Reading an antibody interface on phosphoribosyl-ATP pyrophosphatase, one mutant at a time

The target is phosphoribosyl-ATP pyrophosphatase from Methylobacterium radiotolerans, and its sequence is MTAYTLADLAALVASRAGTDPATSYTAKLLSEGPAKAAKKLGEEAVEAAIAAVQGDKTGLRNEAADVLYHLVVLLWAGGVELDAVMAELERRTAQSGIAEKAARRPA

The starting antibody, with heavy chain (H:) and light chain (L:) each numbered sequentially from 1, is VH: QVQLQQSGAELVKPGASVKLSCKASGYNITYYIMYWVKQRPGQGLEWIGEILAVLDKINFNEKFKSKATLTVDKSSSTAYMQLSSLTSEDSAVYYCTRGLPMNYWGQGTLVTVSA VL: DIQMTQSPASLSVSVGETVTITCRASENFIVYAAWYQQKQGKSPQLLVYAYNNLKDGVPSRFSGSGSGTQYSLKINSLQSEDFGSYYCQHLYKNVTTFGGGTKLEIK

A model of the two together, with the target as the first chain:
Amino acid sequence: MTAYTLADLAALVASRAGTDPATSYTAKLLSEGPAKAAKKLGEEAVEAAIAAVQGDKTGLRNEAADVLYHLVVLLWAGGVELDAVMAELERRTAQSGIAEKAARRPA
Amino acid sequence: QVQLQQSGAELVKPGASVKLSCKASGYNITYYIMYWVKQRPGQGLEWIGEILAVLDKINFNEKFKSKATLTVDKSSSTAYMQLSSLTSEDSAVYYCTRGLPMNYWGQGTLVTVSA
Amino acid sequence: DIQMTQSPASLSVSVGETVTITCRASENFIVYAAWYQQKQGKSPQLLVYAYNNLKDGVPSRFSGSGSGTQYSLKINSLQSEDFGSYYCQHLYKNVTTFGGGTKLEIK
């Protein structure tokens, strides 16, 4: 009973990216160019923000899922691996710890 | 560091089968499509097929559908390609490569089919 | 099935020249287009993915362009290490197709 992960979603998107646009929303979205996937990501991000401000927990969950989905599609379209994104986040966590130490040191 | 280490050169007789391996390290082999590519001496690249283990999804170039079998052993992090009913037309270097994009390539395995 | 036409098949040029290699697909739908360099006796190496994104570490004298059924690789100010074979790649309806290749030789 393994929890569903972003890696699972990335694998799913990759498996659908080369399929027939007439039968796959992922393939259709990609066939219209990376600008379309980027627009969808922006739209879903705004909807998520609205849901959050309104205290709509169900809406926020649903829009966040849409954000993650469209983000992964955009990563595929741009040739950026999910693992590369995660490595960058890991680097920032280490750098943030270093920056935090620097901010605490007397001038 | 992502690395793909392929099995060594094979010298085989016509009609035989051969099983080539591609050991992946530095990532989880199950979440990425593994592609197999053929290159005959002095010729271009030809896609054989691909396997995505987490979804049990395999796609083939129709030319190779009856020639090649693709599997992944998750516990050893190794992809395999078996080539059957070998002929001189199967003499080539075979590459495994991880997509997308295909930015990691194995070193290639030379298969020579000789009577 | 997708037909890929890569031209020229071979090209004899001098160091310092500018070279353009072109691929044309028979179908007007390209989800993914990429370029690879292969030195004699070596594995192919990715140069350009998703039309115009350079892989990290690839010199800026390489550039990709195009959309739809036609896309090109351009090498400005050719260097001696650029000689070798070049292949385009196209993904459509679960079929990956390589162009026939371009052998780039020193004049």

Every structure and effect below is computed, resting on how a structure prediction model judges the interface, and none is measured.

Problem 1. A mutant of the starting antibody, the first working design, carries H: proline 101 to valine in CDR-H3, L: tyrosine 49 to glutamate in the framework, and L: tyrosine 92 to glutamate in CDR-L3. What happens to predicted binding?

Solution. Predicted binding is greatly reduced, and the working design stays as it is. Before the change, L: Tyr49 packs on the target's Gly78 and Gly79, while H: Pro101 and L: Tyr92 make only marginal contact. The mutant has no reliable pose, so its contacts cannot be read. Glutamate at L: 49 would add negative charge near the target's Glu81, which may hurt, but three substitutions came together and none can be singled out.

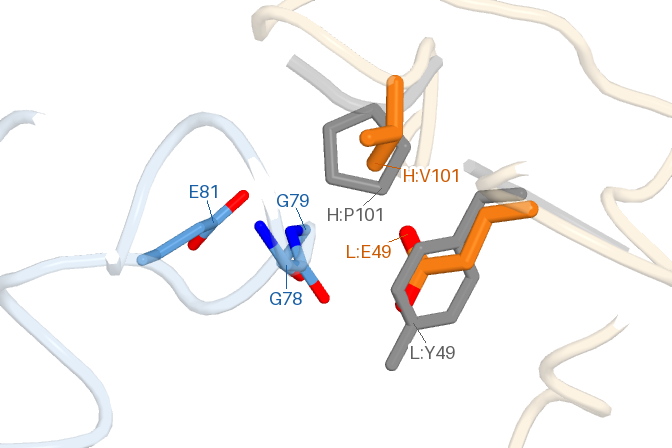
L: tyrosine 49 to glutamate and H: proline 101 to valine, laid onto the earlier design's pose, with the old side chains gray, the new ones orange and the target's Gly78, Gly79 and Glu81 blue. The close-ups each come from a single predicted structure, whose polar contacts are dashed; a bond that most other predictions lack is treated as absent in the text.

Problem 2. The next mutant combines H: tyrosine 31 to histidine in CDR-H1, H: leucine 100 to glutamine in CDR-H3, and L: asparagine 94 to serine in CDR-L3. Does the complex gain or lose?

Solution. The trio is predicted to stabilize the complex, so all three substitutions enter the working design. H: Tyr31 packs on the target's Ala7 and Asp8; H: His31 still packs on Ala7 and adds a hydrogen bond to Asp8. H: Gln100 packs on Trp76, as leucine did. L: Ser94 keeps its backbone-to-backbone hydrogen bond with Gly18 but gives up packing on Thr19, and L: Val31 no longer packs on Leu30. A polar ring suits an acidic neighbor, so H: His31 may help, though its share is not isolated.

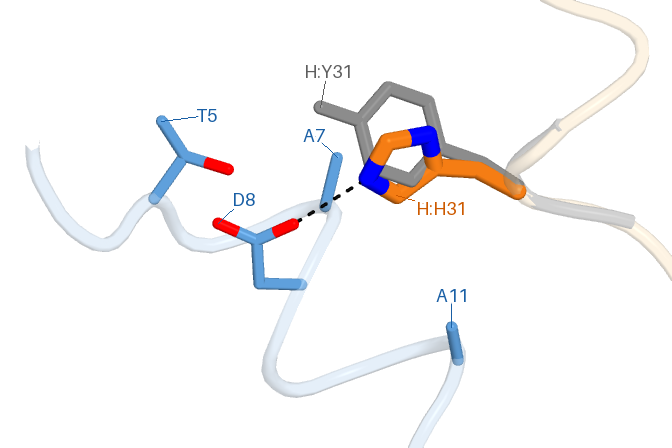
H: tyrosine 31 to histidine, with the target's Thr5, Ala7, Asp8 and Ala11.

Problem 3. Now take H: valine 54 to isoleucine in CDR-H2, L: tyrosine 49 to aspartate in the framework, and L: asparagine 53 to isoleucine in CDR-L2. How does this mutant fare?

Solution. It is predicted to destabilize the complex strongly, and nothing is carried forward. In the working design, the L: Tyr49 side chain hydrogen-bonds to the backbone of the target's Gly78 and packs on Gly78 and Gly79. H: Val54 only grazes Asp8 and Ala11, and L: Asn53 has no lasting contact. The model cannot settle on a placement for the mutant. Aspartate's negative charge near Glu81 is one possible cause among three substitutions.

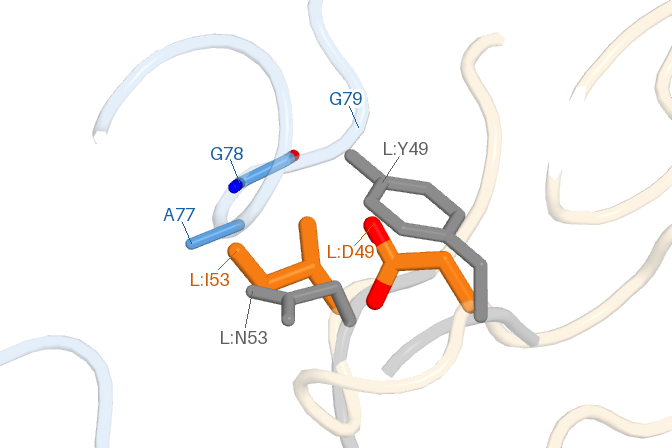
L: tyrosine 49 to aspartate and L: asparagine 53 to isoleucine, laid onto the earlier design's pose, with the target's Ala77, Gly78 and Gly79.

Problem 4. Here there is a single substitution, L: lysine 93 to glutamine in CDR-L3. What does it do to expected affinity?

Solution. It is expected to reduce affinity severely, and lysine stays. L: Lys93 shares a backbone-to-backbone hydrogen bond with the target's Gly18 and packs on Asp20; with glutamine, the docked arrangement is no longer predicted with confidence. Glutamine lacks the positive charge that suits an aspartate, a likely reason for the loss. With only one change, the effect belongs to this position.

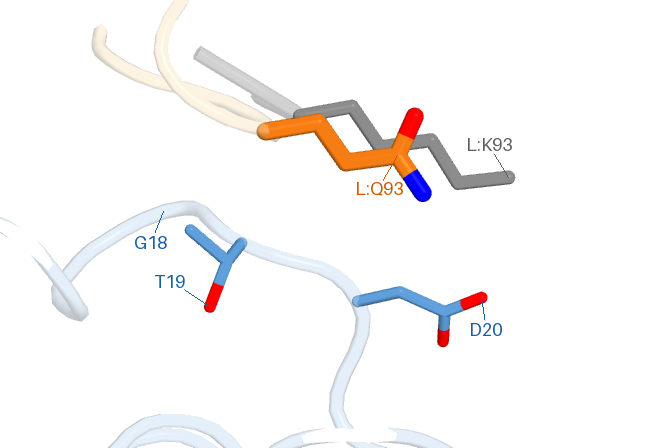
L: lysine 93 to glutamine, with the target's Gly18, Thr19 and Asp20.

Problem 5. This mutant has H: glutamine 100 to lysine in CDR-H3, plus L: phenylalanine 29 to serine and L: tyrosine 32 to leucine, both in CDR-L1. Is binding predicted to hold?

Solution. Predicted binding is greatly reduced, so the working design is unchanged. There, H: Gln100 and L: Tyr32 both pack on the target's Trp76, and L: Phe29 packs on Pro21 and Ser31. None of these contacts can be traced in the mutant, whose pose is unreliable. Losing two aromatic rings may weaken the packing, but the trio does not show which change matters most.

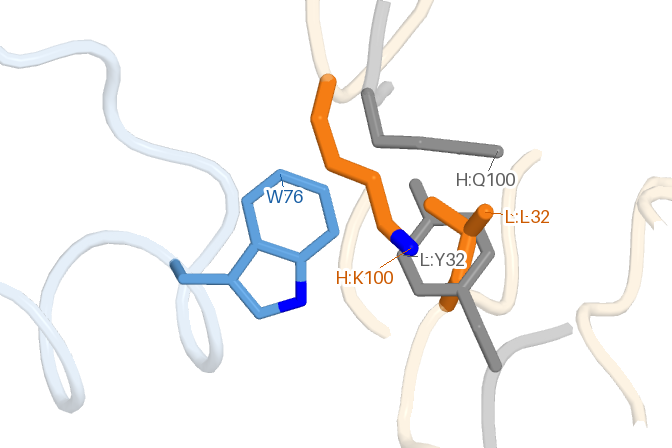
H: glutamine 100 to lysine and L: tyrosine 32 to leucine, with the target's Trp76.

Problem 6. Consider L: tyrosine 92 to alanine alone, in CDR-L3. Does trimming this side chain matter?

Solution. Yes: predicted binding is reduced, and tyrosine is retained. The contacts explain little, since both residues make only slight contact with the target's Gly18, and H: Arg98 even gains a salt bridge with Asp83. The loss of a large aromatic side chain may be felt indirectly.

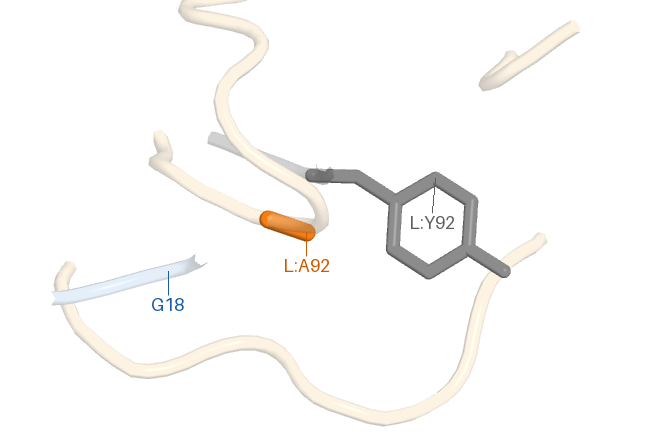
L: tyrosine 92 to alanine, with the target's Gly18.

Problem 7. Three loops change at once: H: lysine 57 to tyrosine in CDR-H2, L: phenylalanine 29 to glutamate in CDR-L1, and L: leucine 91 to threonine in CDR-L3. What is the predicted result?

Solution. The mutant is predicted to destabilize the complex by a wide margin and is set aside. In the working design, the H: Lys57 side chain hydrogen-bonds to the backbone of the target's Ser15 and packs on that residue, L: Phe29 packs on Pro21 and Ser31, and L: Leu91 packs on Gly18. No trustworthy pose remains. Swapping two greasy side chains for polar ones may cost hydrophobic contact, though the three effects cannot be separated.

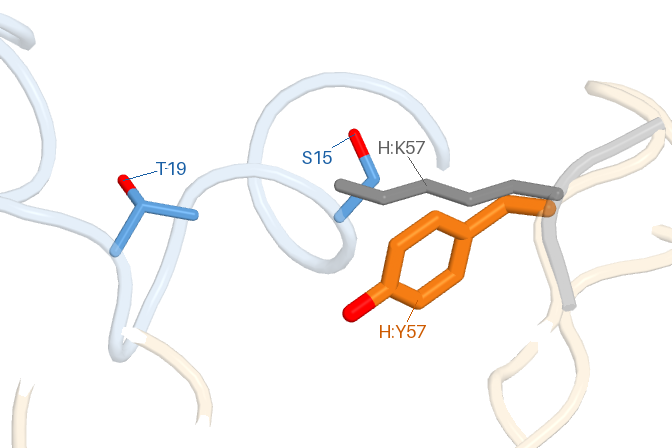
H: lysine 57 to tyrosine, with the target's Ser15 and Thr19.

Problem 8. Next come H: tyrosine 27 to serine in CDR-H1, L: asparagine 52 to glycine in CDR-L2, and L: serine 94 to glycine in CDR-L3. Do these smaller residues help or harm?

Solution. Together they are expected to enhance affinity, and all three join the working design. Their own contacts do not show why: residue H: 27 brushes the target's Asp83 before and after, L: 52 touches nothing steadily, and L: Gly94 makes only light contact with Gly18 in place of a backbone hydrogen bond. The gains lie elsewhere. H: His31 now packs on Ala11, and L: Tyr51 hydrogen-bonds through its side chain to the backbone of Leu30 and packs on Gly33.

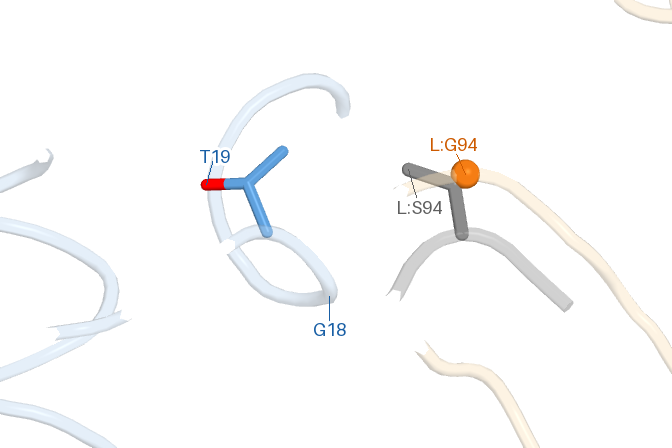
L: serine 94 to glycine, with the target's Gly18 and Thr19.

Problem 9. The mutant holds H: valine 54 to isoleucine in CDR-H2, L: phenylalanine 29 to leucine in CDR-L1, and L: tyrosine 51 to phenylalanine in CDR-L2. Which way does the prediction move?

Solution. Predicted binding is reduced, and none of the three is kept. H: Ile54 grazes the target's Asp8 and Ala11 just as valine did, and L: 29 has no steady contact either way. L: Tyr51 loses its hydrogen bond to the backbone of Leu30 and its packing on Gly33, Pro34 and Ala77. Phenylalanine has no hydroxyl to make that bond, but the trio leaves open whether this drives the result.

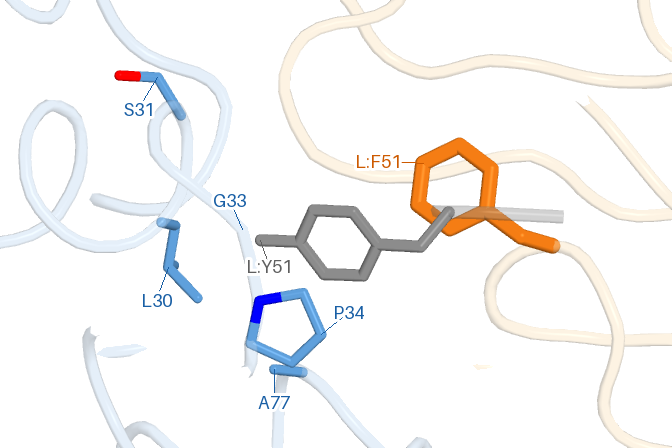
L: tyrosine 51 to phenylalanine, with the target's Leu30, Ser31, Gly33, Pro34 and Ala77.

Problem 10. Try H: tyrosine 32 to phenylalanine in CDR-H1, H: leucine 52 to isoleucine in CDR-H2, and L: phenylalanine 29 to tyrosine in CDR-L1. Can such conservative changes be tolerated?

Solution. Not as a set: they are expected to reduce affinity greatly, and the working design stands. In it, H: Tyr32 packs on the target's Glu81 and Asp83 and hydrogen-bonds to Asp83, H: Leu52 packs on Ala11 and Ser15, and L: Phe29 has no steady contact. The mutant's pose is too uncertain to interpret. Phenylalanine cannot replace the hydrogen bond to Asp83, a plausible but unisolated cause.

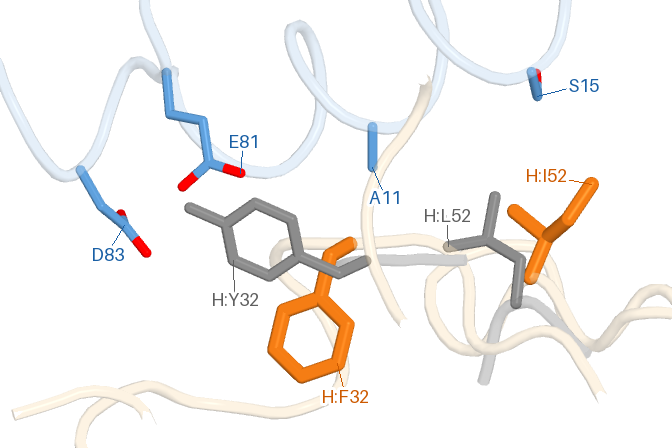
H: leucine 52 to isoleucine and H: tyrosine 32 to phenylalanine, with the target's Ala11, Ser15, Glu81 and Asp83.

Problem 11. Only L: tyrosine 51 to histidine, in CDR-L2, is made. Is histidine an adequate stand-in?

Solution. Predicted binding is reduced, so tyrosine stays. L: His51 still packs on the target's Pro34, but the hydrogen bond to the backbone of Leu30 is gone, as is the packing on Gly33 and Ala77. Histidine's smaller, more polar ring probably covers this surface less well.

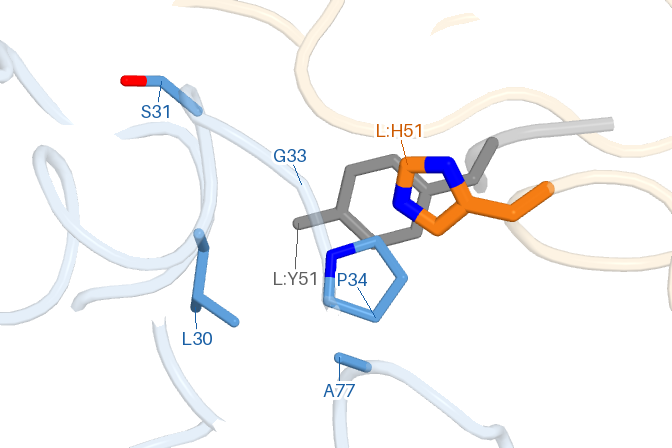
L: tyrosine 51 to histidine, with the target's Leu30, Ser31, Gly33, Pro34 and Ala77.

Problem 12. The sole substitution is L: tyrosine 49 to serine, in the framework. What follows from it?

Solution. It is predicted to stabilize the complex, and serine enters the working design. This is surprising on contacts alone. L: Tyr49 hydrogen-bonds to the backbone of the target's Gly78 and packs on Gly78 and Gly79; L: Ser49 touches nothing steadily, and L: Tyr51 loses its packing on Gly33. The listed contacts do not explain the gain, but as a lone change it is clearly tied to this position.

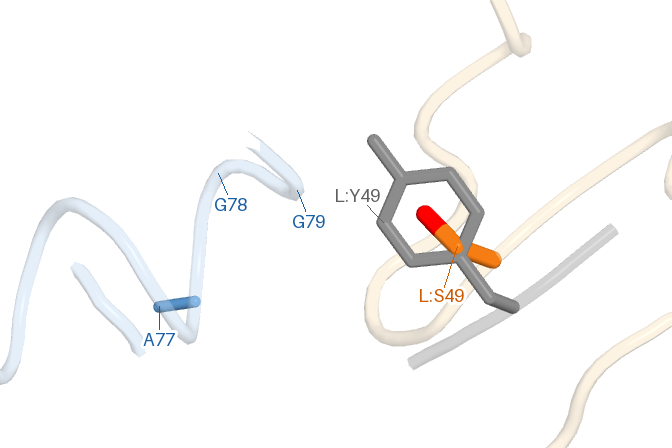
L: tyrosine 49 to serine, with the target's Ala77, Gly78 and Gly79.

Problem 13. L: tyrosine 92 to tryptophan, in CDR-L3, is tested by itself. Does a bigger ring bring more?

Solution. Predicted binding is essentially unchanged, and tyrosine is kept. L: Trp92 packs on the target's Pro21, whereas L: Tyr92 barely met Gly18, but H: Gln100 stops packing on Ala14. The gain and the loss may offset each other.

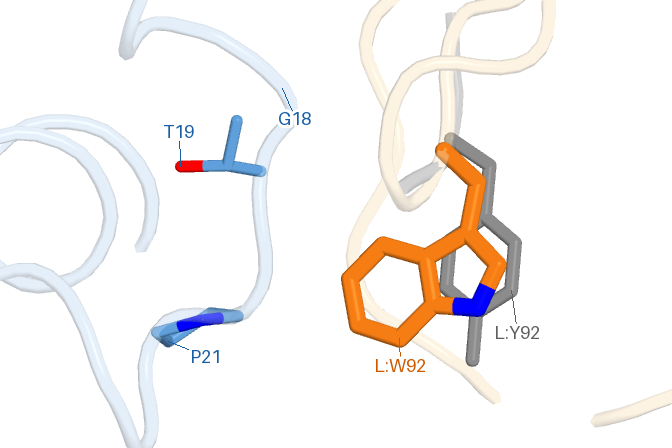
L: tyrosine 92 to tryptophan, with the target's Gly18, Thr19 and Pro21.

Problem 14. This mutant has H: serine 27 to valine and H: histidine 31 to glutamine, both in CDR-H1, with L: tyrosine 51 to isoleucine in CDR-L2. What becomes of the complex?

Solution. It is predicted to be strongly destabilized, and the working design remains. There, H: His31 packs on the target's Ala7, Asp8 and Ala11 and hydrogen-bonds to Asp8, L: Tyr51 hydrogen-bonds to the backbone of Leu30 and packs on Pro34 and Ala77, and H: Ser27 only skims Asp83. The mutant yields no dependable pose. Glutamine and isoleucine both remove a ring from a contact site, which may contribute, but the shares are unknown.

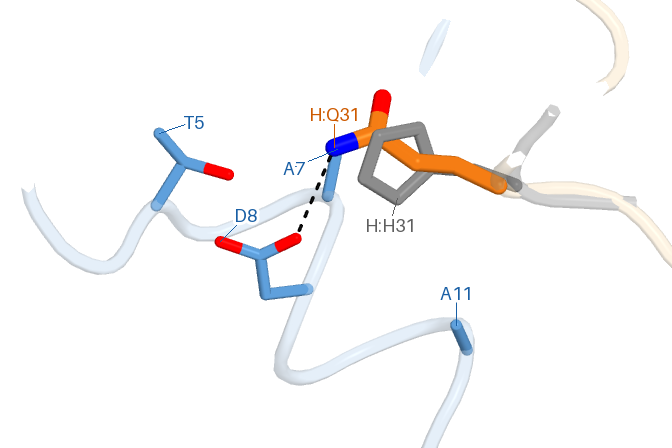
H: histidine 31 to glutamine, with the target's Thr5, Ala7, Asp8 and Ala11.

Problem 15. The heavy chain alone changes: histidine 31 to methionine in CDR-H1, with glutamine 100 to phenylalanine and tyrosine 104 to lysine in CDR-H3 (H: 31, H: 100 and H: 104). Is this an improvement?

Solution. No, predicted binding is greatly reduced, and none is adopted. H: Met31 still packs on the target's Ala7 and Asp8 but loses Ala11 and the hydrogen bond to Asp8. H: Phe100 packs on Trp76 but gives up packing on Ala14 and the side-chain hydrogen bond to its backbone. H: Lys104 loses a faint touch on Glu81. Elsewhere, H: Tyr32 stops packing on Glu81 and L: Tyr32 on Trp76. Neither methionine nor phenylalanine can supply the missing side-chain hydrogen bonds, a likely part of the loss.

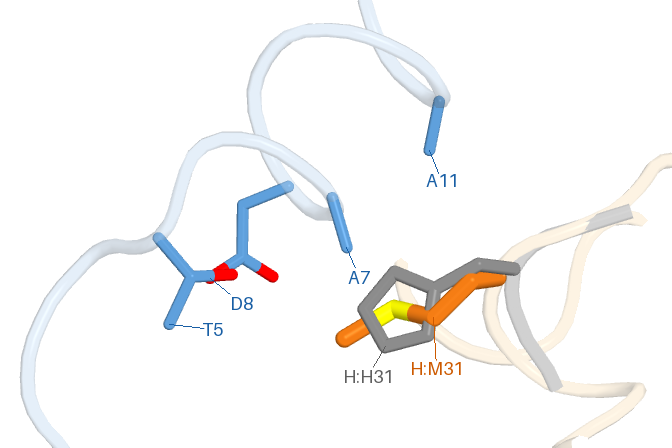
H: histidine 31 to methionine, with the target's Thr5, Ala7, Asp8 and Ala11.

Problem 16. Combine H: tyrosine 32 to methionine in CDR-H1, H: leucine 52 to isoleucine in CDR-H2, and L: tyrosine 32 to tryptophan in CDR-L1. What does the model expect?

Solution. The mutant is expected to reduce affinity by a large amount and is not kept. H: Met32 scarcely meets the target's Glu81 and Asp83 and loses the hydrogen bond to Asp83, while H: Ile52 scarcely meets Ala11, where leucine packs. L: Trp32 still packs on Trp76. Further off, H: Leu55 loses Leu12 and H: Gln100 loses Ala14. Methionine has no hydroxyl to hold Asp83, one likely factor among several.

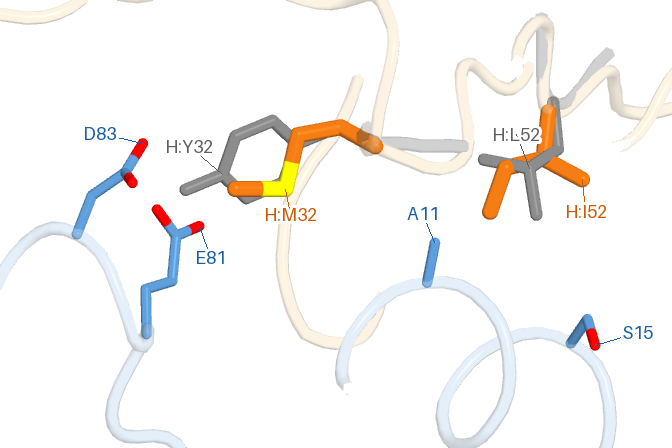
H: tyrosine 32 to methionine and H: leucine 52 to isoleucine, with the target's Ala11, Ser15, Glu81 and Asp83.

Problem 17. L: tyrosine 51 to phenylalanine, in CDR-L2, returns, this time alone and with serine at L: 49. Is the outcome the same as before?

Solution. This time predicted binding is about unchanged, and tyrosine stays in the working design. L: Phe51 loses the hydrogen bond to the backbone of the target's Leu30 but packs on Gly33, Pro34 and Ala77. The retained aromatic packing may make up for the missing hydroxyl. The earlier loss therefore cannot be pinned on this substitution, since both its companions and the background differed.

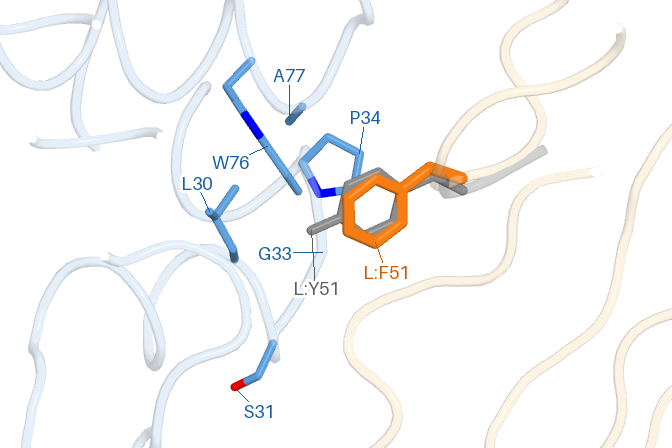
L: tyrosine 51 to phenylalanine, with the target's Leu30, Ser31, Gly33, Pro34, Trp76 and Ala77.

Problem 18. The mutant joins H: histidine 31 to serine in CDR-H1, H: proline 101 to alanine in CDR-H3, and L: serine 49 back to tyrosine in the framework. How is it predicted to behave?

Solution. It is predicted to destabilize the complex severely, and the working design is retained. H: His31 there packs on the target's Ala7, Asp8 and Ala11 and hydrogen-bonds to Asp8; H: Pro101 and L: Ser49 have no steady contact. The mutant cannot be placed with confidence. Serine is much smaller than histidine and may leave that site poorly filled, but the tyrosine at L: 49 could also contribute.

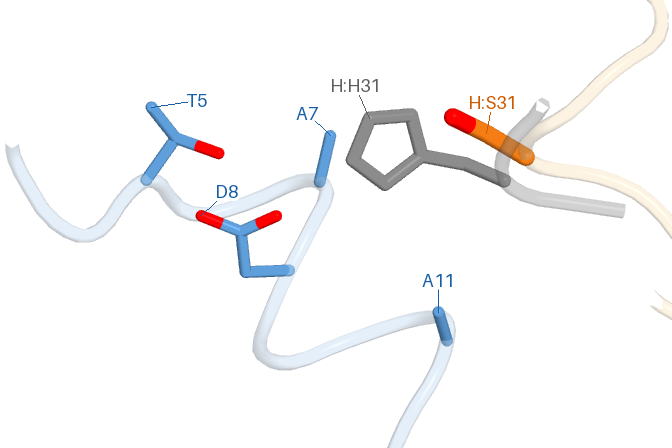
H: histidine 31 to serine, with the target's Thr5, Ala7, Asp8 and Ala11.

The best design overall is the one reached with L: serine 49, and its predicted binding is far better than that of the starting antibody. It also carries H: Ser27, H: His31, H: Gln100, L: Gly52 and L: Gly94, and its sequence is VH: QVQLQQSGAELVKPGASVKLSCKASGSNITHYIMYWVKQRPGQGLEWIGEILAVLDKINFNEKFKSKATLTVDKSSSTAYMQLSSLTSEDSAVYYCTRGQPMNYWGQGTLVTVSA VL: DIQMTQSPASLSVSVGETVTITCRASENFIVYAAWYQQKQGKSPQLLVSAYGNLKDGVPSRFSGSGSGTQYSLKINSLQSEDFGSYYCQHLYKGVTTFGGGTKLEIK

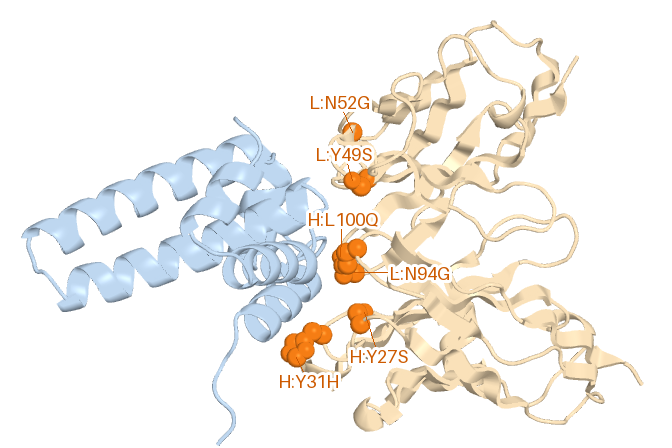
The whole final complex, with the target pale blue, the binder pale orange, and the side chains that differ from the start shown as orange spheres.

What does this target want from a binder? The predictions favor a polar ring at H: 31, where histidine packs on the target's Ala7, Asp8 and Ala11 and hydrogen-bonds to Asp8; mutants with glutamine, methionine or serine there all fare much worse, though always with other changes. They favor tyrosine at H: 32 for Glu81 and Asp83, and leucine at H: 52 for Ala11, but these two were only ever changed together. H: Gln100 suits the spot between Ala14 and Trp76, while lysine and phenylalanine appear only in losing combinations.

On the light chain, the clearest need is lysine at L: 93, beside Gly18 and Asp20, since glutamine alone is enough for a large predicted loss. L: 51 favors a tyrosine or phenylalanine ring against Pro34 and Ala77, with histidine weaker. L: 92 favors a large aromatic over alanine. L: 49 favors small serine over tyrosine, and acids there occur only in failed mutants. H: Arg98, in a salt bridge with Glu81, and H: Ile33, packed on Ala14, also belong to the final interface but were never varied.

What to avoid, on these predictions, is removing the positive charge near Asp20, trimming the aromatic at L: 92, or giving up side-chain hydrogen bonds to the target's acids without a replacement. Contact counting alone is also a poor guide: the serine at L: 49 helps while touching nothing steadily.